User: A tyrosine sits among the helices of a site on ribosomal RNA small subunit methyltransferase A from Anaplasma platys. How does this 93-residue minibinder engage that site?

Target: MVNITPLKTPRAMVDYSYLCSVLKMLFHCKRKTILNALKLRVDNAEEVLEKCNIDRNTRAEALSIEKLCVLANSLQAQKIALAE

Starting design: NNYIKKIKKLAKKFIKEFKKIIKELKKELKSKEIDPEERKRIEKQINILEELLKEAKAIESMSSEDDAEELISKFEVFYFKLVFLFEVEITDQ

Predicted structure:
Amino acid sequence: MVNITPLKTPRAMVDYSYLCSVLKMLFHCKRKTILNALKLRVDNAEEVLEKCNIDRNTRAEALSIEKLCVLANSLQAQKIALAE
Amino acid sequence: NNYIKKIKKLAKKFIKEFKKIIKELKKELKSKEIDPEERKRIEKQINILEELLKEAKAIESMSSEDDAEELISKFEVFYFKLVFLFEVEITDQ
């Protein structure tokens, strides 16, 4: 059985469309570490992951939703463009 | 494999639940008690749910023999989007 309820408060300030762009970037190539996925678009990827308390060797599919939101929020705050 | 079977079973359950929620939200839009700002929020929510419904249907219909890794990846992306917007409760029966 599946129950789905809208959240009463947002998980993060990041826009849904920006979150979708982050997911697209992270899942572009299967079996990459999150660091390797970020380095394609983000010059300071190591610094970003350190500030987010995310292990650079973590794979995208292993992130919690909370860590994903922290990462997406950090990237959006730096105005990193994730076109496409 | 057993994980792919679980994904497709979950996709079917999500499809059923999304259709139910969309129907309920469309019924709310017919109410004259909703102010314009709340109406816009509900319309946006319906649009997002309809996109997620399309994704769940695509996942359900994918052949696992052709590309199991892509199916799993599409489900993982789908699930992150879902839990970003909703509380999700899954119980086995």

Reply: The binder's strand pairs with the target's N-terminal strand, with its first helix alongside. Its second helix touches that tyrosine, target Tyr16, and its third lies across the target's helices. All structures and outcomes here are model predictions, untested by experiment.

User: Take binder phenylalanine 18 to serine, glutamate 87 to glutamine and glutamate 89 to alanine. Phe18 touches target Ile4, and the glutamates pair through their backbones with target Thr5 and Asn3. Does this variant lose or gain affinity?

Reply: It loses a great deal of predicted affinity, so the starting design stays. The strand pairing survives, but Ser18 makes no lasting contact, and binder Glu17 and Ile21 also leave target Ile4. Losing that hydrophobic cluster is the likely cause, though no substitution is isolated.

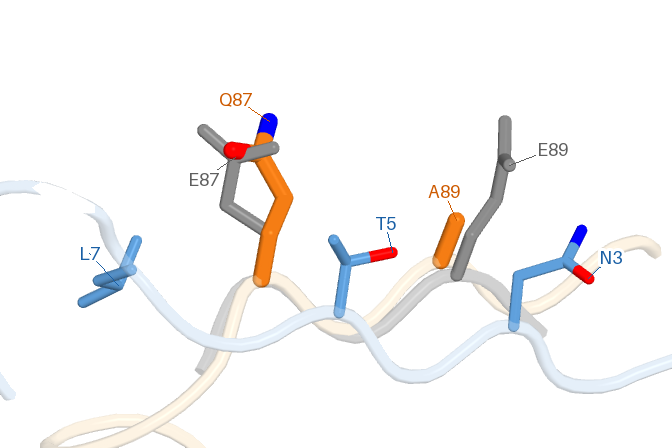
Glutamate 87 to glutamine and glutamate 89 to alanine near target Asn3, Thr5 and Leu7, with old side chains gray, new ones orange and target residues blue. Throughout, dashed lines are the polar contacts of just the one model drawn; only those that persist from model to model count as bonds in the text.

User: Binder Glu76 touches target Phe27 and the similarly charged Glu61. Is binding lost with glutamate 76 to asparagine?

Reply: No, predicted binding is preserved, and the starting design stays. Asn76 keeps target Phe27 and removes the charge conflict, which apparently costs little.

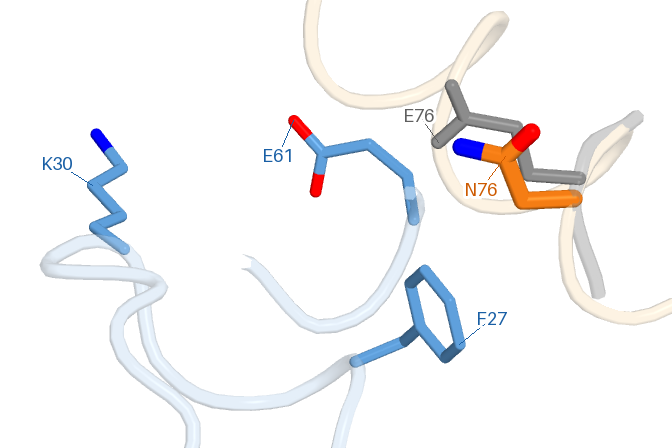
Glutamate 76 to asparagine near target Phe27, Lys30 and Glu61.

User: Describe the change in predicted affinity from binder lysine 44 to phenylalanine, valine 83 to leucine and phenylalanine 84 to tyrosine. Lys44 has no stable contact, Val83 meets target Arg11 and Ile65, and Phe84 sits among target Arg11, Val14, Tyr16, Leu19 and Cys69.

Reply: Predicted affinity rises, and all three carry forward. Phe44 reaches target Tyr16, while Leu83 keeps valine's partners. Tyr84 adds target Pro10 and Ile65 and hydrogen bonds to the backbone of target Arg11 and Ala12. Added packing and a satisfied hydroxyl could both contribute.

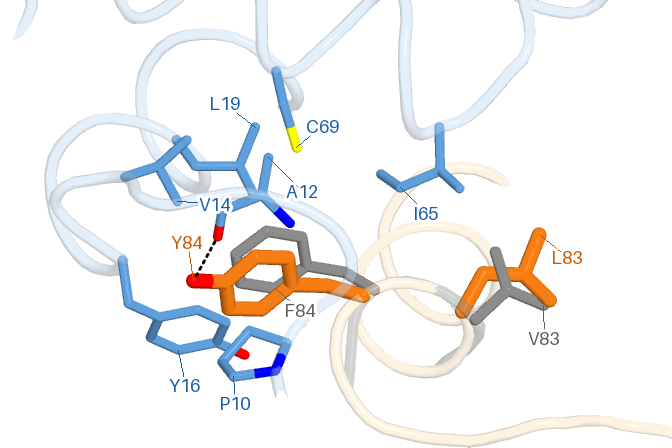
Phenylalanine 84 to tyrosine and valine 83 to leucine near target Ala12, Tyr16 and Ile65.

User: Binder Ile48 rests against target Tyr16. Does the isoleucine 48 to valine variant lose affinity against the best design so far?

Reply: No, it gains predicted affinity and is kept. Val48 still touches target Tyr16, while binder Leu85 leaves target Pro10. These contacts don't explain the gain.

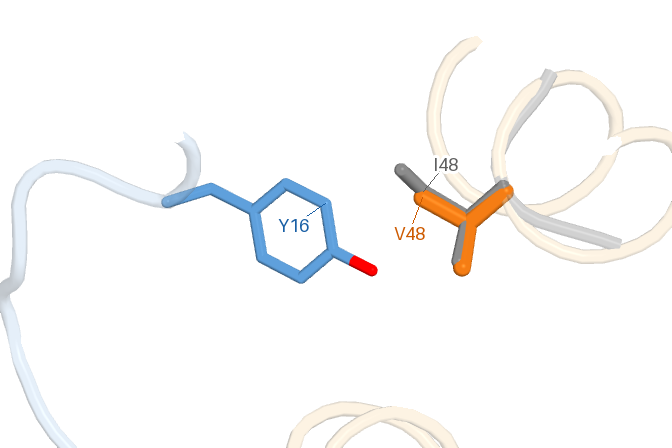
Isoleucine 48 to valine beside target Tyr16.

User: Binder Tyr84 fills the pocket around target Val14, Tyr16 and Leu19 and bonds to target Ala12. Would tyrosine 84 to methionine mature affinity?

Reply: No, it sharply erodes predicted affinity, so tyrosine stays. Met84 has a backbone bond to target Arg11 but packs against only target Leu19 and Cys69. A flexible chain probably cannot replace the broad ring and its hydroxyl.

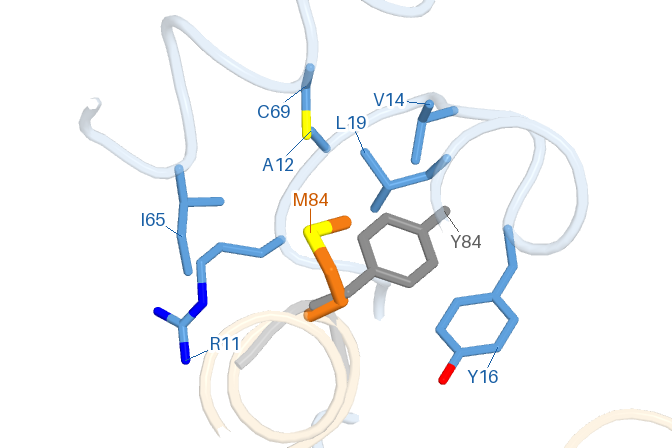
Tyrosine 84 to methionine among target Ala12, Val14, Tyr16, Leu19 and Cys69.

User: Binder Glu89 pairs with target Asn3. Does the glutamate 89 to aspartate variant lose or gain affinity?

Reply: Neither gain nor loss is predicted, so it isn't adopted. Asp89 makes the same backbone bond, which presumably doesn't depend on side-chain length.

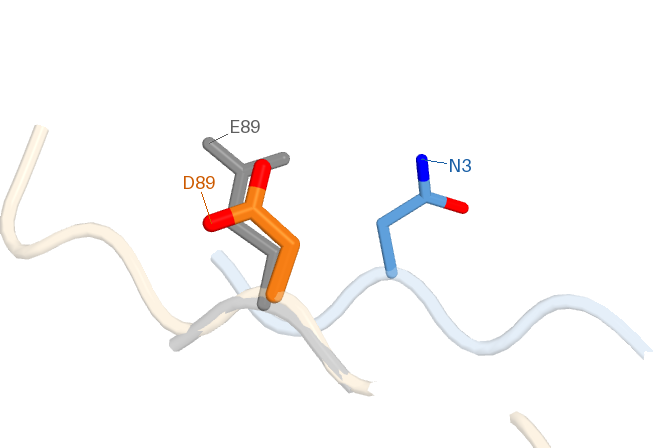
Glutamate 89 to aspartate beside target Asn3.

User: Is binding lost with binder leucine 83 to phenylalanine, phenylalanine 86 to lysine and glutamate 87 to lysine? Leu83 touches target Ile65, Phe86 covers target Ile4, Thr5 and Pro6, and both bond to target Arg11. Glu87 meets target Thr5 and Leu7.

Reply: Yes, predicted binding declines steeply, and the variant is dropped. No reliable pose emerges, so its contacts are unknown. Losing the ring at 86, crowding position 83 or adding positive charge near target Arg11 could each be responsible.

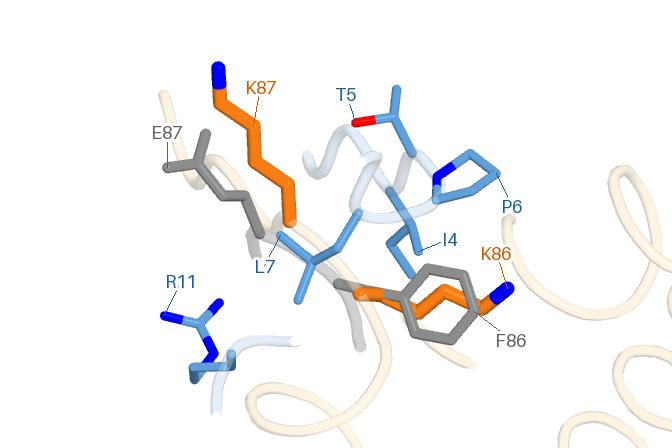
Phenylalanine 86 to lysine and glutamate 87 to lysine with target Ile4, Pro6 and Arg11.

User: Binder Ile90 only grazes target Met1 and Val2. Describe the change in predicted affinity from isoleucine 90 to leucine.

Reply: Predicted affinity holds steady, and isoleucine stays. Leu90 settles against target Val2, a contact perhaps too peripheral to matter.

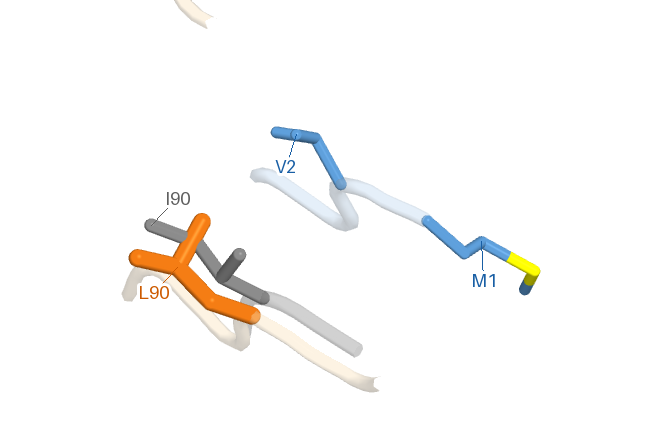
Isoleucine 90 to leucine near target Met1 and Val2.

User: Binder Arg41 bonds to the backbone of target Leu7 and Lys8, and binder Glu76 still lies by target Phe27 and Glu61. Does combining arginine 41 to tyrosine with glutamate 76 to asparagine lose affinity?

Reply: No, it gains predicted affinity, and both carry forward. Tyr41 keeps the bond to target Leu7 and lies along the target loop of Lys8, Thr9 and Pro10. Binder Leu85 regains that proline, and Asn76 again removes the charge conflict. Since asparagine alone is neutral in the starting design, the ring's packing is the likelier cause.

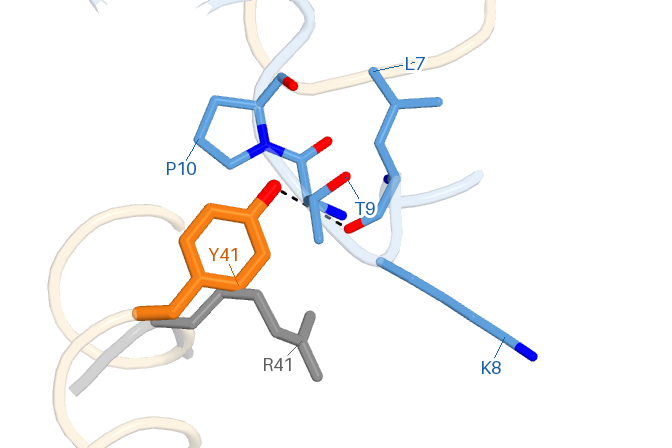
Arginine 41 to tyrosine along target Leu7, Lys8, Thr9 and Pro10.

User: Binder Lys13 touches target Val2, and binder Ser73 bonds to the backbone of target Phe27. Would lysine 13 to phenylalanine with serine 73 to leucine mature affinity?

Reply: No, predicted affinity stays flat, and neither is kept. Phe13 adds target Met1, and Leu73 contacts target Phe27, Cys29 and Lys30. The extra packing may merely offset the lost hydrogen bond.

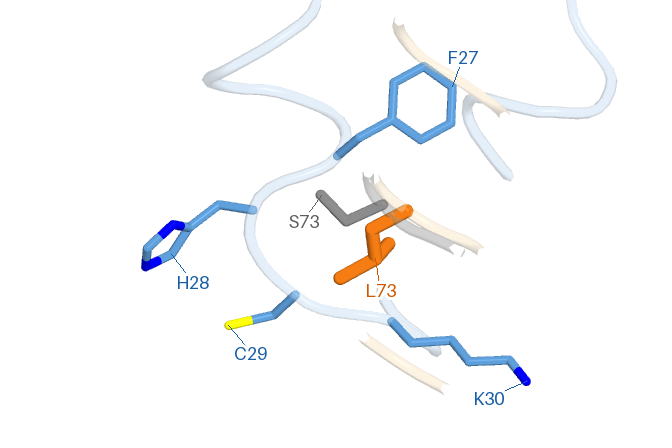
Serine 73 to leucine near target Phe27, Cys29 and Lys30.

User: Take binder asparagine 76 to alanine, lysine 81 to aspartate and tyrosine 84 to glutamine. Asn76 touches target Phe27, Lys81 touches target Cys20, and Tyr84 fills its pocket. Is affinity lost or gained?

Reply: A large loss is predicted, and the variant is discarded. It cannot be placed on the target with confidence. Polar glutamine in a hydrophobic pocket is a plausible cause, but the other substitutions may contribute.

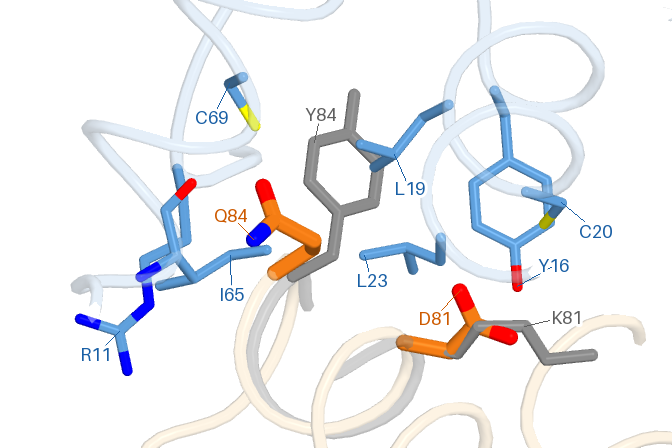
Tyrosine 84 to glutamine and lysine 81 to aspartate, laid onto the earlier design's pose, near target Tyr16, Leu19 and Cys20.

User: Binder Lys13 touches target Val2, and binder Glu87 now forms a salt bridge with target Arg11. Is binding lost with lysine 13 to leucine and glutamate 87 to tyrosine?

Reply: No, modelled binding is preserved, though neither is adopted. Leu13 keeps target Val2, and Tyr87 still pairs with target Thr5. The salt bridge disappears, suggesting it is dispensable.

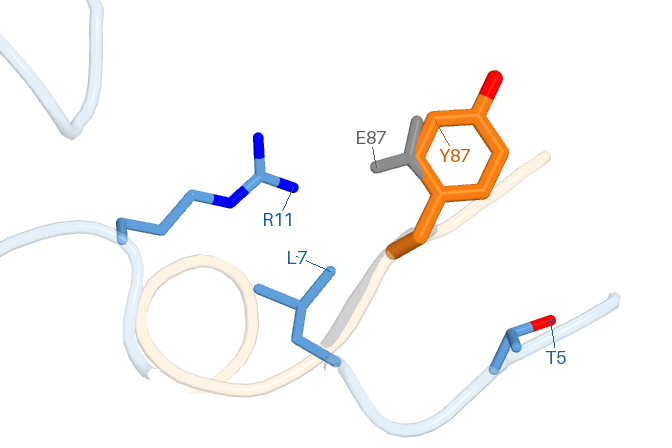
Glutamate 87 to tyrosine near target Thr5, Leu7 and Arg11.

User: Binder Glu69 leans on target Lys30. Describe the predicted effect of glutamate 69 to aspartate.

Reply: Predicted affinity holds steady, so glutamate stays. Asp69 gains a salt bridge with that lysine, but competition from water may leave little net benefit.

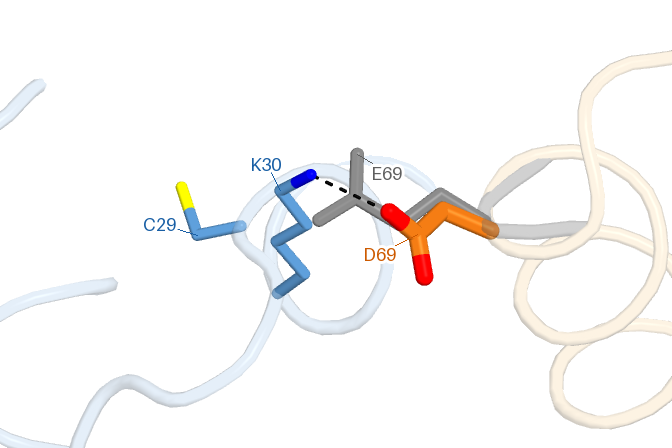
Glutamate 69 to aspartate near target Cys29 and Lys30.

User: Binder Glu17 touches target Ile4, and binder Glu89 pairs with target Asn3. Does the variant with glutamate 17 to alanine and glutamate 89 to tyrosine lose affinity?

Reply: No, computed affinity is preserved, and the best design so far stands. Both contacts persist, so neither seems to need a carboxylate.

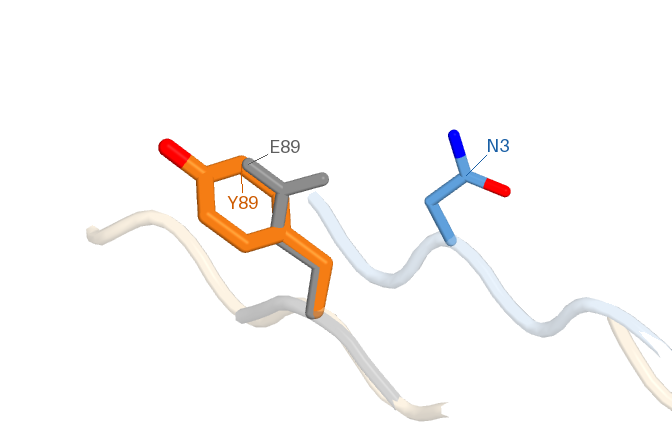
Glutamate 89 to tyrosine beside target Asn3.

User: Binder Glu87 pairs with target Thr5 and bridges to target Arg11. Would glutamate 87 to glutamine alone be affinity-maturing?

Reply: No, predicted affinity stays flat, and it isn't kept. Gln87 retains the pairing and hydrogen bonds to target Arg11. That points further toward Ser18 as the problem in the earlier variant containing this glutamine.

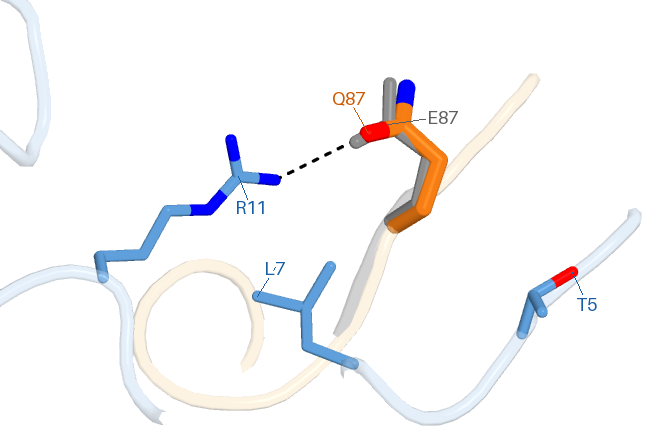
Glutamate 87 to glutamine near target Thr5, Leu7 and Arg11.

User: Binder Lys13 rests on target Val2, and binder Tyr84 spans its pocket from target Pro10 to Cys69. Does lysine 13 to methionine with tyrosine 84 to methionine lose or gain affinity?

Reply: It loses predicted affinity and is set aside. Met13 keeps target Val2. Met84 reaches target Val14, Leu19, Ile65 and Cys69 but misses target Pro10, Tyr16 and the Ala12 bond, again implicating the missing tyrosine.

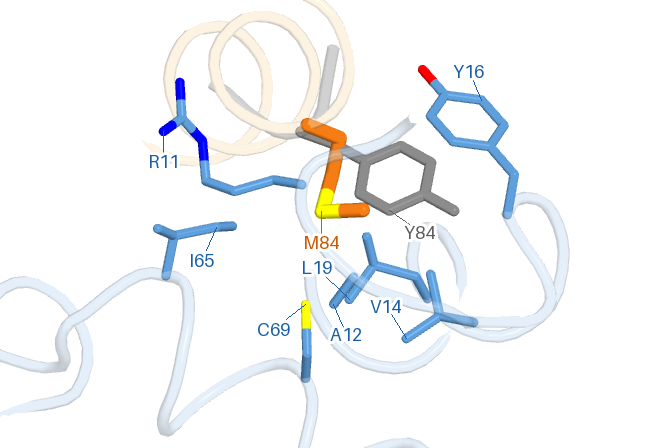
Tyrosine 84 to methionine among target Ala12, Val14, Tyr16 and Ile65.

User: Is binding lost with binder leucine 25 to phenylalanine, phenylalanine 80 to tyrosine and lysine 81 to arginine? Leu25 touches target Pro6, Lys81 touches target Cys20, and Phe80 nestles among target Leu23, Phe27, Glu61, Ile65 and Leu68.

Reply: No, predicted binding is preserved, and none carries forward. The old contacts remain, Tyr80 bonds to the backbone of target Glu61 and Leu63, and Arg81 bonds to target Tyr16. These bonds may only repay the cost of taking polar groups out of water.

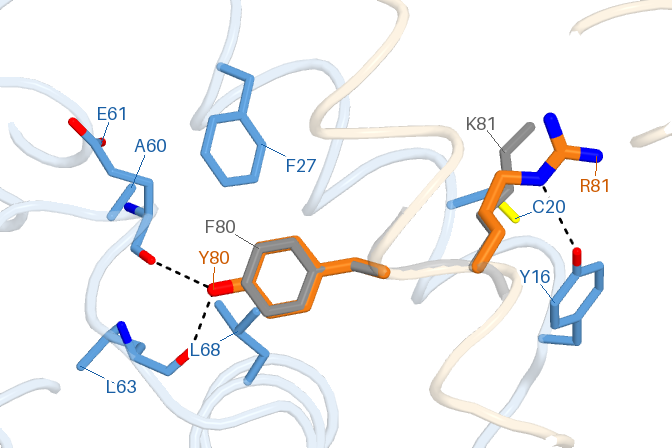
Phenylalanine 80 to tyrosine and lysine 81 to arginine near target Tyr16, Glu61 and Leu63.

User: Binder Glu87 holds target Thr5 by its backbone and target Arg11 by its charge. Describe the predicted effect of glutamate 87 to serine.

Reply: Predicted affinity holds steady, and glutamate stays. Ser87 keeps only the backbone pairing, which appears to be enough.

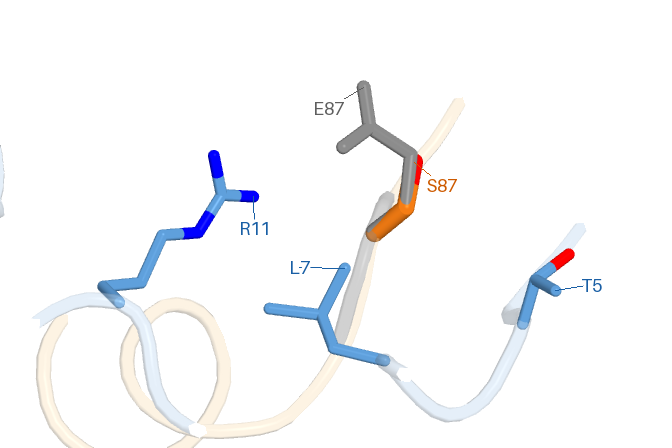
Glutamate 87 to serine near target Thr5, Leu7 and Arg11.

User: Which design is best overall?

Reply: It combines binder arginine 41 to tyrosine, lysine 44 to phenylalanine, isoleucine 48 to valine, glutamate 76 to asparagine, valine 83 to leucine and phenylalanine 84 to tyrosine. It is predicted to bind far better than the start, with a confidently modelled interface.

Final design: NNYIKKIKKLAKKFIKEFKKIIKELKKELKSKEIDPEERKYIEFQINVLEELLKEAKAIESMSSEDDAEELISKFNVFYFKLLYLFEVEITDQ

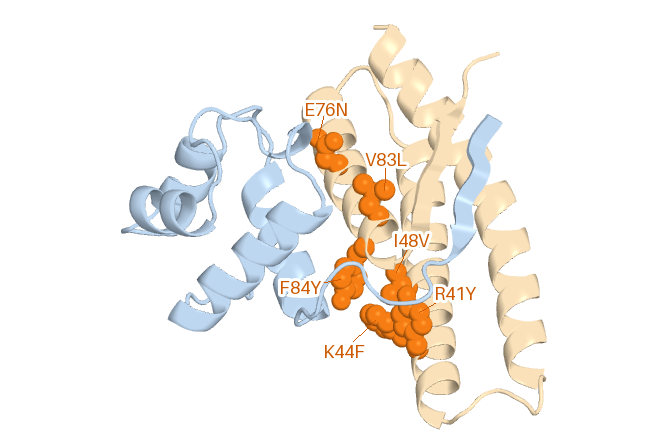
The final complex, with the target pale blue, the binder pale orange and side chains that differ from the start as orange spheres.

User: What does this target want from a binder?

Reply: The predictions favor aromatic and hydrophobic packing around a paired strand. The clearest preference is tyrosine at binder position 84, filling the pocket by target Val14, Tyr16 and Leu19 while bonding to the backbone of target Ala12. Valine is preferred over isoleucine at binder position 48. Binder Tyr41 on the target loop, Phe44 against the target tyrosine, Leu83 and Asn76 belong to improved variants, though only in combinations.

Binder Phe18 and Phe86 cover target Ile4 and appear worth keeping, although the evidence comes from combined substitutions. Binder position 80 accepts phenylalanine or tyrosine against target Leu23 and Phe27. Binder positions 87 and 89 pair through the backbone and tolerate varied side chains.

Extra salt bridges and peripheral contacts bring little predicted gain. The predictions disfavor methionine at binder position 84, and variants that put polar or charged side chains in place of the binder's rings at 18, 84 or 86.